# Side-chain changes in a nanobody against a helix-turn-helix protein

The target was a sigma factor-like helix-turn-helix DNA-binding protein from Eubacteriales: MENKITYTEKHVFNTFKYLPSIREQVFYTSNFSLIDTLIDMEILLEKSKLTPYQYEIFLLYYIEGYTLQEIANMYGHYNHNTPRDTIKRIKKKISKVLDSWGDV

The starting binder was a 124-residue nanobody: EVQLLESGGGEVQPGGSLRLSCAASGFTFSSYRMSWYRQAPGKQREWVSIIYLEGLAQYAESVKGRFTISRDNAKNTLYLQMSSLRAEDTAVYYCARVRLFAARPRLEGSMDYWGQGTLVTVKP

Folding the sequences together gives this model.
Amino acid sequence: MENKITYTEKHVFNTFKYLPSIREQVFYTSNFSLIDTLIDMEILLEKSKLTPYQYEIFLLYYIEGYTLQEIANMYGHYNHNTPRDTIKRIKKKISKVLDSWGDV
Amino acid sequence: EVQLLESGGGEVQPGGSLRLSCAASGFTFSSYRMSWYRQAPGKQREWVSIIYLEGLAQYAESVKGRFTISRDNAKNTLYLQMSSLRAEDTAVYYCARVRLFAARPRLEGSMDYWGQGTLVTVKP
Repeated sequence: MENKITYTEKHVFNTFKYLPSIREQVFYTSNFSLIDTLIDMEILLEKSKLTPYQYEIFLLYYIEGYTLQEIANMYGHYNHNTPRDTIKRIKKKISKVLDSWGDV
Repeated sequence: EVQLLESGGGEVQPGGSLRLSCAASGFTFSSYRMSWYRQAPGKQREWVSIIYLEGLAQYAESVKGRFTISRDNAKNTLYLQMSSLRAEDTAVYYCARVRLFAARPRLEGSMDYWGQGTLVTVKP
């Protein structure tokens, strides 16, 4: 039985936090299955239709590794959307696309 | 292909102002963090400013309060408004695109495309 990599929510969001490390690992080991993972994450992000603000928060939190408090401090007090609430919305959008990948 | 095309450089008196523009093409501009760098004669290229997708901005300490980075995603254009210019601001200014998943976006090695540069000269 041929299985495509199964992407759970937990695995996907952990993968986002390790994307920079995964790119480095591909470079040093030539592990082509990691390339497929990178491509799948890029497609997932594209299909999730994040707003520019949501994508900005995604980059700060998942890619650059800032804490939610550090991100909140960057925007000060005039932004009504908290980084925590924005992360919830990002997760919801990504999970919706993931559900469509796994309905087999 | 990705292209970045700076303009707006020139000669200016100390205390003067200039606005640099960078026209972007060949990619989805609104999806990328963008940076300005500069290189004075005989010096290393140095980071000036970064702007995130929706306008969060960060600046080098040497330009904070004098320079403002901005972007117009509808026009695919990055800007650098420079004011209170000083002789030490004389340099070639470069527009650069931050690689999509760069964890350290202020590092020069995190830039995957560069413009040709535009010269700013602040008269002594």

Residues are numbered sequentially along each chain, not by an antibody convention. All structures were modelled and all effects on binding computed, not measured.

The site was helical. The binder's CDR2 loop lay against target residues from Pro52 to Glu64, directing backbone hydrogen bonds to Glu56, while Arg33 of CDR1 formed a salt bridge with target Glu64. CDR3 met a group of target residues that included Leu19, Pro20, Arg23, Leu45 and Ile63. Each mutant was made from, and compared with, the best design so far, called the incumbent.

1. Changing binder tyrosine 52 to glycine was predicted to be severely damaging. This CDR2 tyrosine had rested against target Glu56, Leu60 and Glu64 and hydrogen-bonded to Glu64. Glycine offered no side chain for those contacts, and the mutant could not be placed reliably on the target.

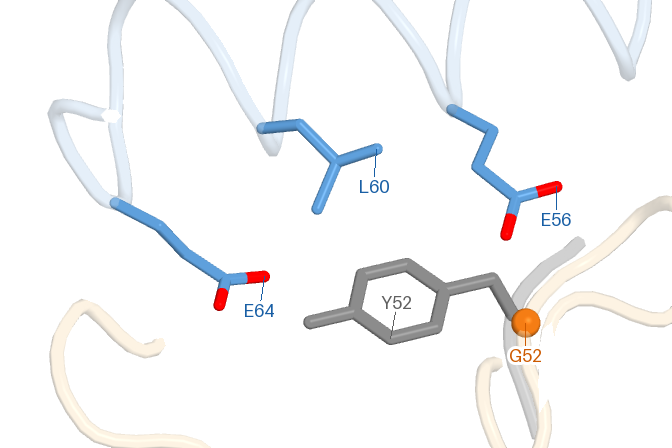
Tyrosine 52 to glycine beside target Glu56, Leu60 and Glu64, with the old side chain gray, the new residue orange and target residues blue. Here and below, any dashes link polar atoms that lie close in one sampled model; the discussion ignores those that don't recur across predictions.

2. Changing leucine 53 to tryptophan, also in CDR2, was predicted to weaken binding greatly. Leucine had fitted against target Pro52, Tyr55 and Leu59, with its backbone bonded to Glu56. No convincing complex emerged with tryptophan, perhaps because its double ring was too bulky there.

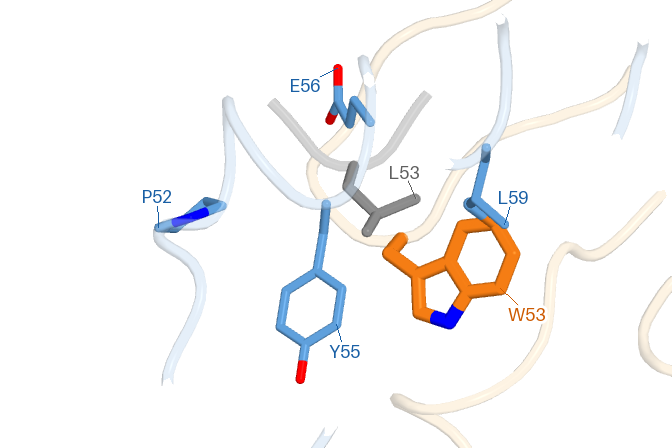
Leucine 53 to tryptophan, with target Pro52, Tyr55, Glu56 and Leu59.

3. The change of binder tyrosine 52 to arginine was predicted to be tolerated, with no clear gain, and was not kept. Arginine still lay against target Glu56 and Leu60 and replaced the hydrogen bond to Glu64 with a salt bridge. Its long stem and charged tip apparently stood in for tyrosine's ring and hydroxyl. Elsewhere, binder Phe101 gained contact with target Leu38, while binder Gly55 lost its backbone bond to target Glu56.

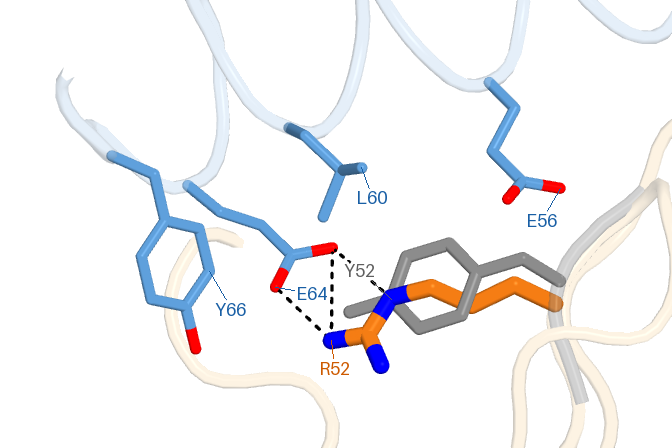
Tyrosine 52 to arginine, with target Glu56, Leu60, Glu64 and Tyr66.

4. Changing binder tyrosine 52 to phenylalanine had a strongly negative predicted effect. The ring remained, but the hydroxyl that had bonded to target Glu64 was gone, and the binder's placement became uncertain. This suggested that aromatic packing alone was insufficient.

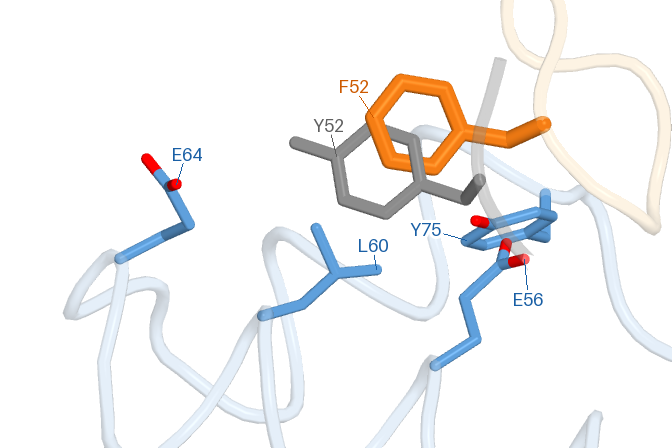
Tyrosine 52 to phenylalanine, with target Glu56, Leu60, Glu64 and Tyr75.

5. In CDR3, changing leucine 107 to lysine was predicted to be neutral, and the incumbent stood. Neither residue touched the target consistently, which probably explained the indifference to charge. The backbone bond from binder Gly55 to target Glu56 again disappeared without evident cost.

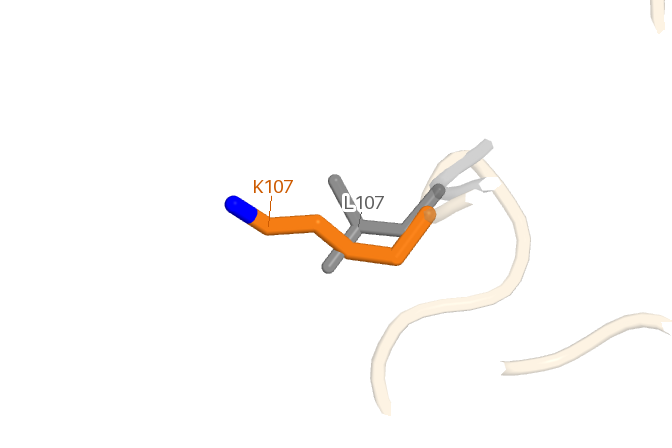
Leucine 107 to lysine, with no target residue near enough to be drawn.

6. A mutant changing binder tyrosine 52 to serine underperformed badly in silico. It yielded no dependable binding arrangement. Serine retained a hydroxyl, but presumably on a side chain too short to reach target Glu64 or cover Leu60.

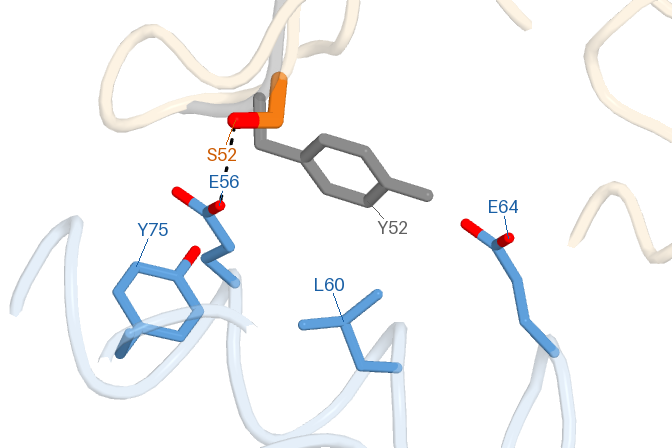
Tyrosine 52 to serine, with target Glu56, Leu60, Glu64 and Tyr75.

7. Changing binder tyrosine 52 to threonine was predicted to weaken binding sharply. Here too the modelled complex was unreliable. Threonine's extra methyl group gave its hydroxyl no more reach than serine's, so tyrosine's contacts with target Leu60 and Glu64 probably remained out of range.

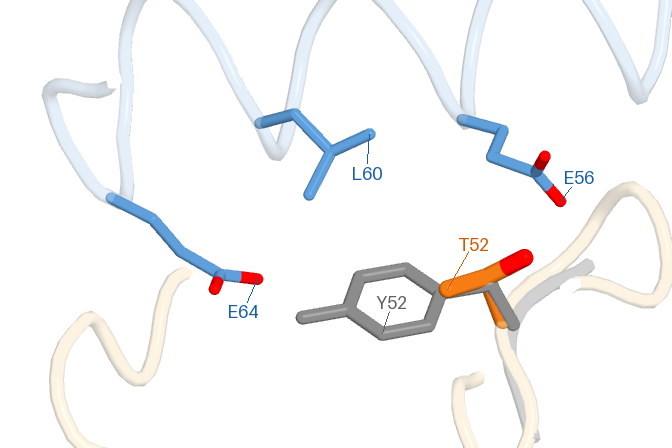
Tyrosine 52 to threonine, overlaid on the earlier design's pose, with target Glu56, Leu60 and Glu64.

8. The predicted effect of changing binder leucine 53 to tyrosine was negative. Tyrosine kept the contacts with target Tyr55 and Leu59 and the backbone bond to Glu56, but leaned on Glu56 instead of Pro52. The bond from binder Gly55 was also lost, although neutral mutants had shared that loss. Together with tryptophan, this suggested that large aromatic rings fitted poorly here.

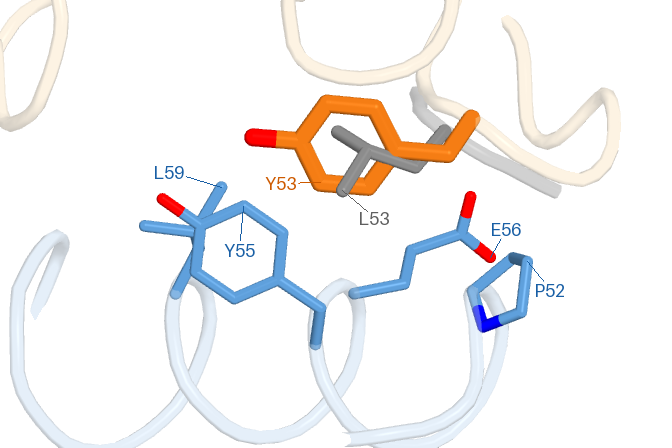
Leucine 53 to tyrosine, with target Pro52, Tyr55, Glu56 and Leu59.

9. Changing binder tyrosine 52 to histidine was predicted to be highly damaging. The mutant found no well-defined position on the target. Histidine could offer both a ring and a hydrogen-bond donor, but was shorter than tyrosine or arginine, so the likely requirement was a donor long enough to reach target Glu64.

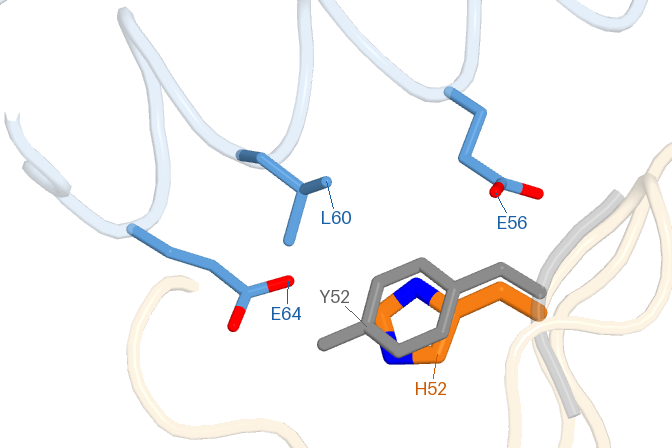
Tyrosine 52 to histidine, with target Glu56, Leu60 and Glu64.

10. In CDR1, changing serine 31 to valine left predicted binding about the same, and serine was retained. Serine had only grazed target Tyr55, whereas the more hydrophobic valine settled against it. The added contact, accompanied by loss of the bond between binder Gly55 and target Glu56, brought no net benefit.

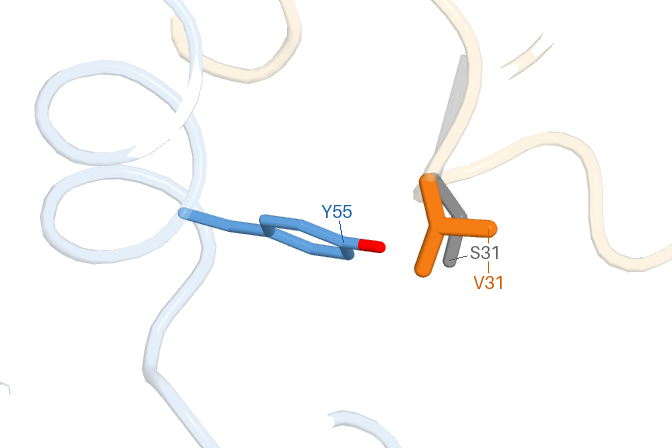
Serine 31 to valine, with target Tyr55.

11. Changing alanine 103 to phenylalanine in CDR3 was predicted to weaken binding greatly. Alanine's methyl group had sat against target Pro20. The much larger ring may have been hard to accommodate, although the mutant gave no trustworthy structure in which to check this.

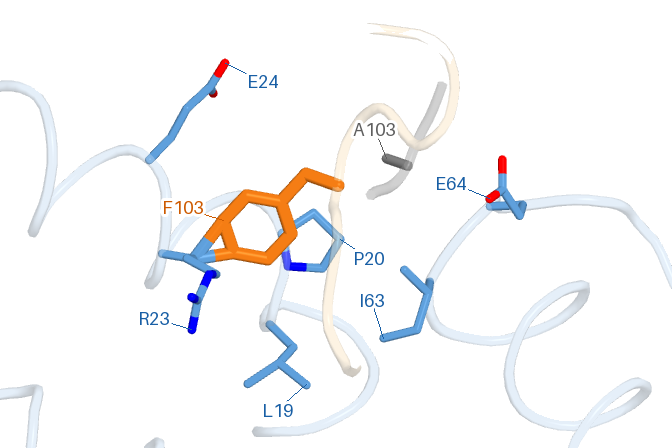
Alanine 103 to phenylalanine, with target Leu19, Pro20, Arg23, Glu24, Ile63 and Glu64.

12. Changing glutamate 54 to tyrosine in CDR2 was predicted to be advantageous, and this mutant became the incumbent. Tyrosine preserved the contacts with target Pro52 and Tyr53 and the backbone bond to Glu56, and now also packed against Glu56. The ring plausibly covered this surface better, and removing a negative charge near a target glutamate may also have helped.

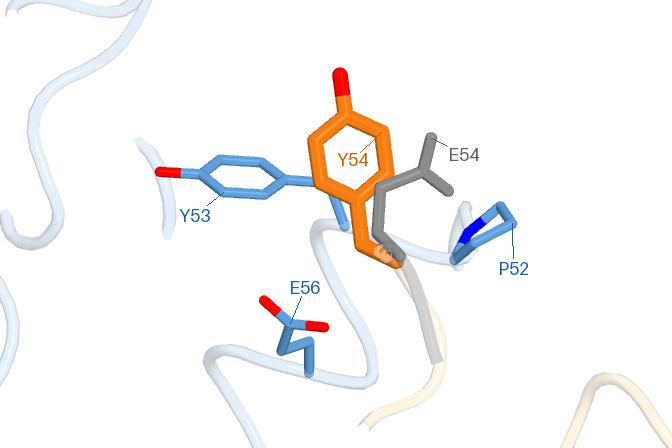
Glutamate 54 to tyrosine, with target Pro52, Tyr53 and Glu56.

13. A mutant changing proline 105 to histidine in CDR3 underperformed the new incumbent in silico. Proline had nestled against target Glu64, whereas histidine hydrogen-bonded to it. The new bond apparently did not repay the loss of proline's packing or of its restraint on the loop.

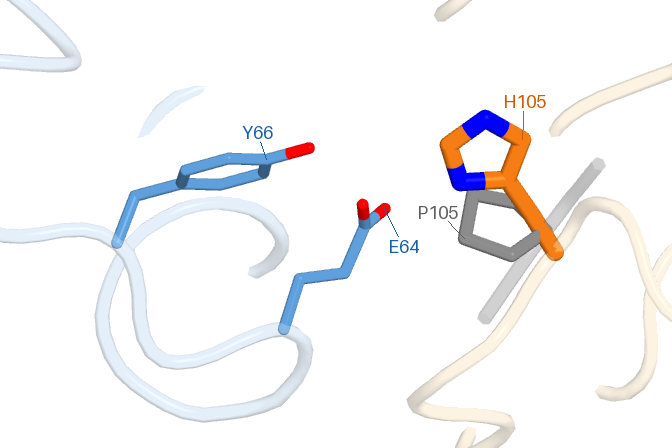
Proline 105 to histidine, with target Glu64 and Tyr66.

14. Changing binder leucine 53 to proline was predicted to strengthen binding, and it was carried forward with Tyr54. In the incumbent, leucine had touched target Tyr55 and Leu59 and made a backbone bond to Glu56. Proline, which has no backbone amide hydrogen, gave up that bond but packed against Pro52 and Glu56 as well as Tyr55 and Leu59. Binder Ser31 also gained contact with target Tyr55, and binder Phe101 with target Met41. A compact, rigid residue may have let the binder sit more snugly.

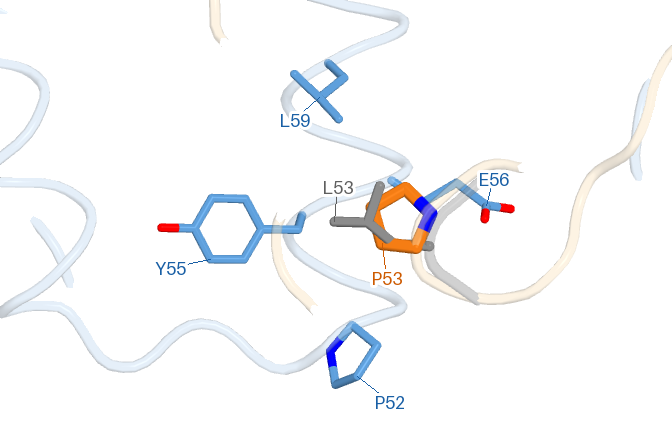
Leucine 53 to proline, with target Pro52, Tyr55, Glu56 and Leu59.

15. The predicted effect of changing arginine 99 to alanine in CDR3 was positive, and the change joined the incumbent. Arginine had pressed against target Arg23, bringing positive charges together. Alanine scarcely reached Arg23, which now hydrogen-bonded to the backbone of binder Gly109. Relief of repulsion, together with this bond, probably outweighed the lost packing.

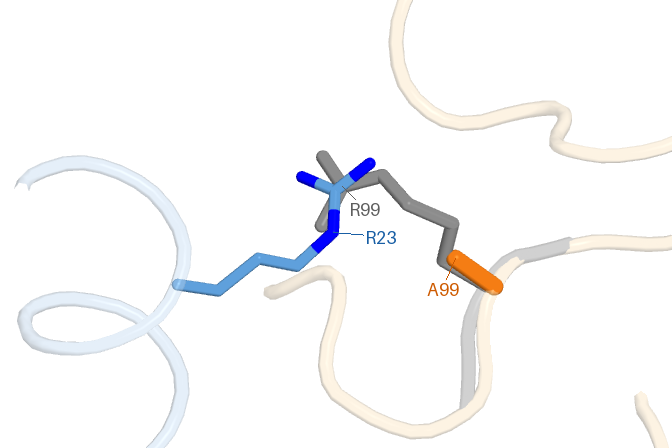
Arginine 99 to alanine, with target Arg23.

16. Changing binder alanine 103 to phenylalanine, this time in the updated incumbent, was predicted to be damaging. The ring maintained contact with target Pro20, but the bond between binder Gly109 and target Arg23 was lost, perhaps because the added bulk shifted the loop. The penalty was smaller than in mutant 11, yet both backgrounds favored alanine.

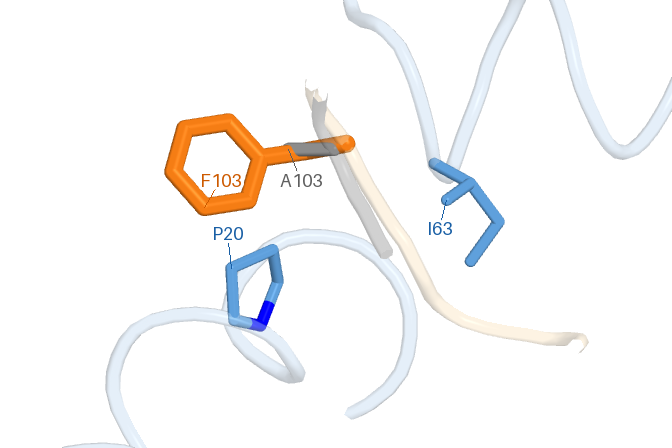
Alanine 103 to phenylalanine, with target Pro20 and Ile63.

17. Changing phenylalanine 101 to valine in CDR3 was predicted to weaken binding. Phenylalanine had spanned target Leu19, Leu38, Met41, Glu42, Leu45 and Ile63. Valine reached only Leu19 and Arg23, and binder Gly109 lost its bond to target Arg23. Though hydrophobic, valine seemed too small to fill this largely nonpolar patch.

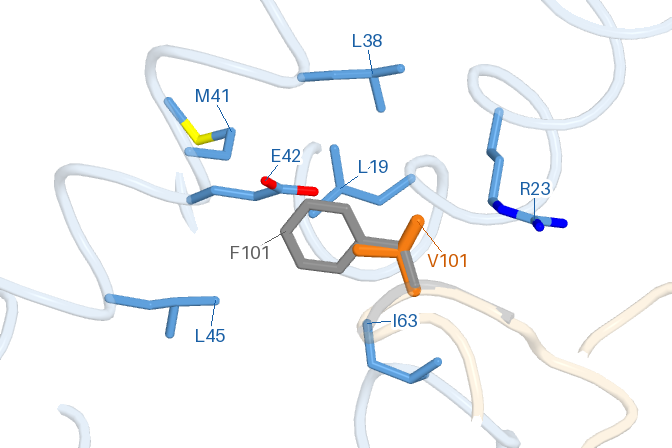
Phenylalanine 101 to valine, with target Leu19, Arg23, Leu38, Met41, Glu42, Leu45 and Ile63.

The best design overall was mutant 15, which combined leucine 53 to proline, glutamate 54 to tyrosine and arginine 99 to alanine. It far outperformed the starting binder in silico, and its interface was modelled with confidence.

Its sequence was: EVQLLESGGGEVQPGGSLRLSCAASGFTFSSYRMSWYRQAPGKQREWVSIIYPYGLAQYAESVKGRFTISRDNAKNTLYLQMSSLRAEDTAVYYCARVALFAARPRLEGSMDYWGQGTLVTVKP

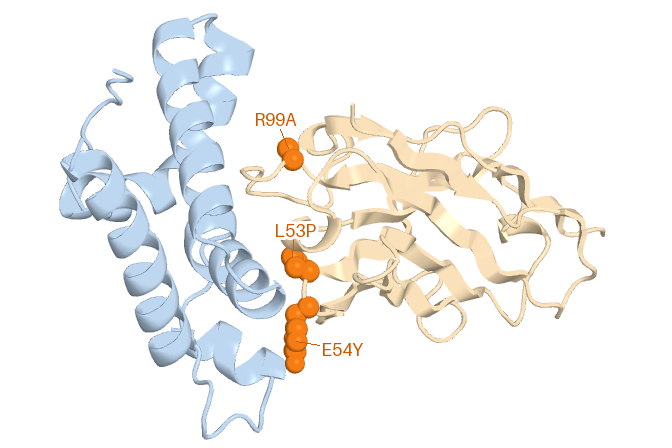
The final complex, with the target pale blue, the binder pale orange and side chains that differ from the start as orange spheres.

Against this target, the predictions favored an interface carried by CDR2 and CDR3. Binder position 52 appeared to need a long side chain able to donate a hydrogen bond to target Glu64, either tyrosine or arginine. Compact proline suited position 53 and tyrosine suited position 54, while the backbone of binder residues 54 to 56 bonded to target Glu56. In CDR3, the preference was for a large hydrophobic ring at 101, small residues at 99 and 103, and proline at 105. Polar contacts completed the final model, linking binder Arg33, Arg104 and Thr28 to target Glu64, Glu24 and Glu46 respectively, although no mutant tested their importance.

The predictions argued against short or purely nonpolar side chains at binder position 52, bulky aromatics at 53 or 103, a smaller residue at 101 and histidine at 105. They also suggested avoiding like charges across the interface, whether glutamate at 54 near target Glu56 or arginine at 99 beside target Arg23.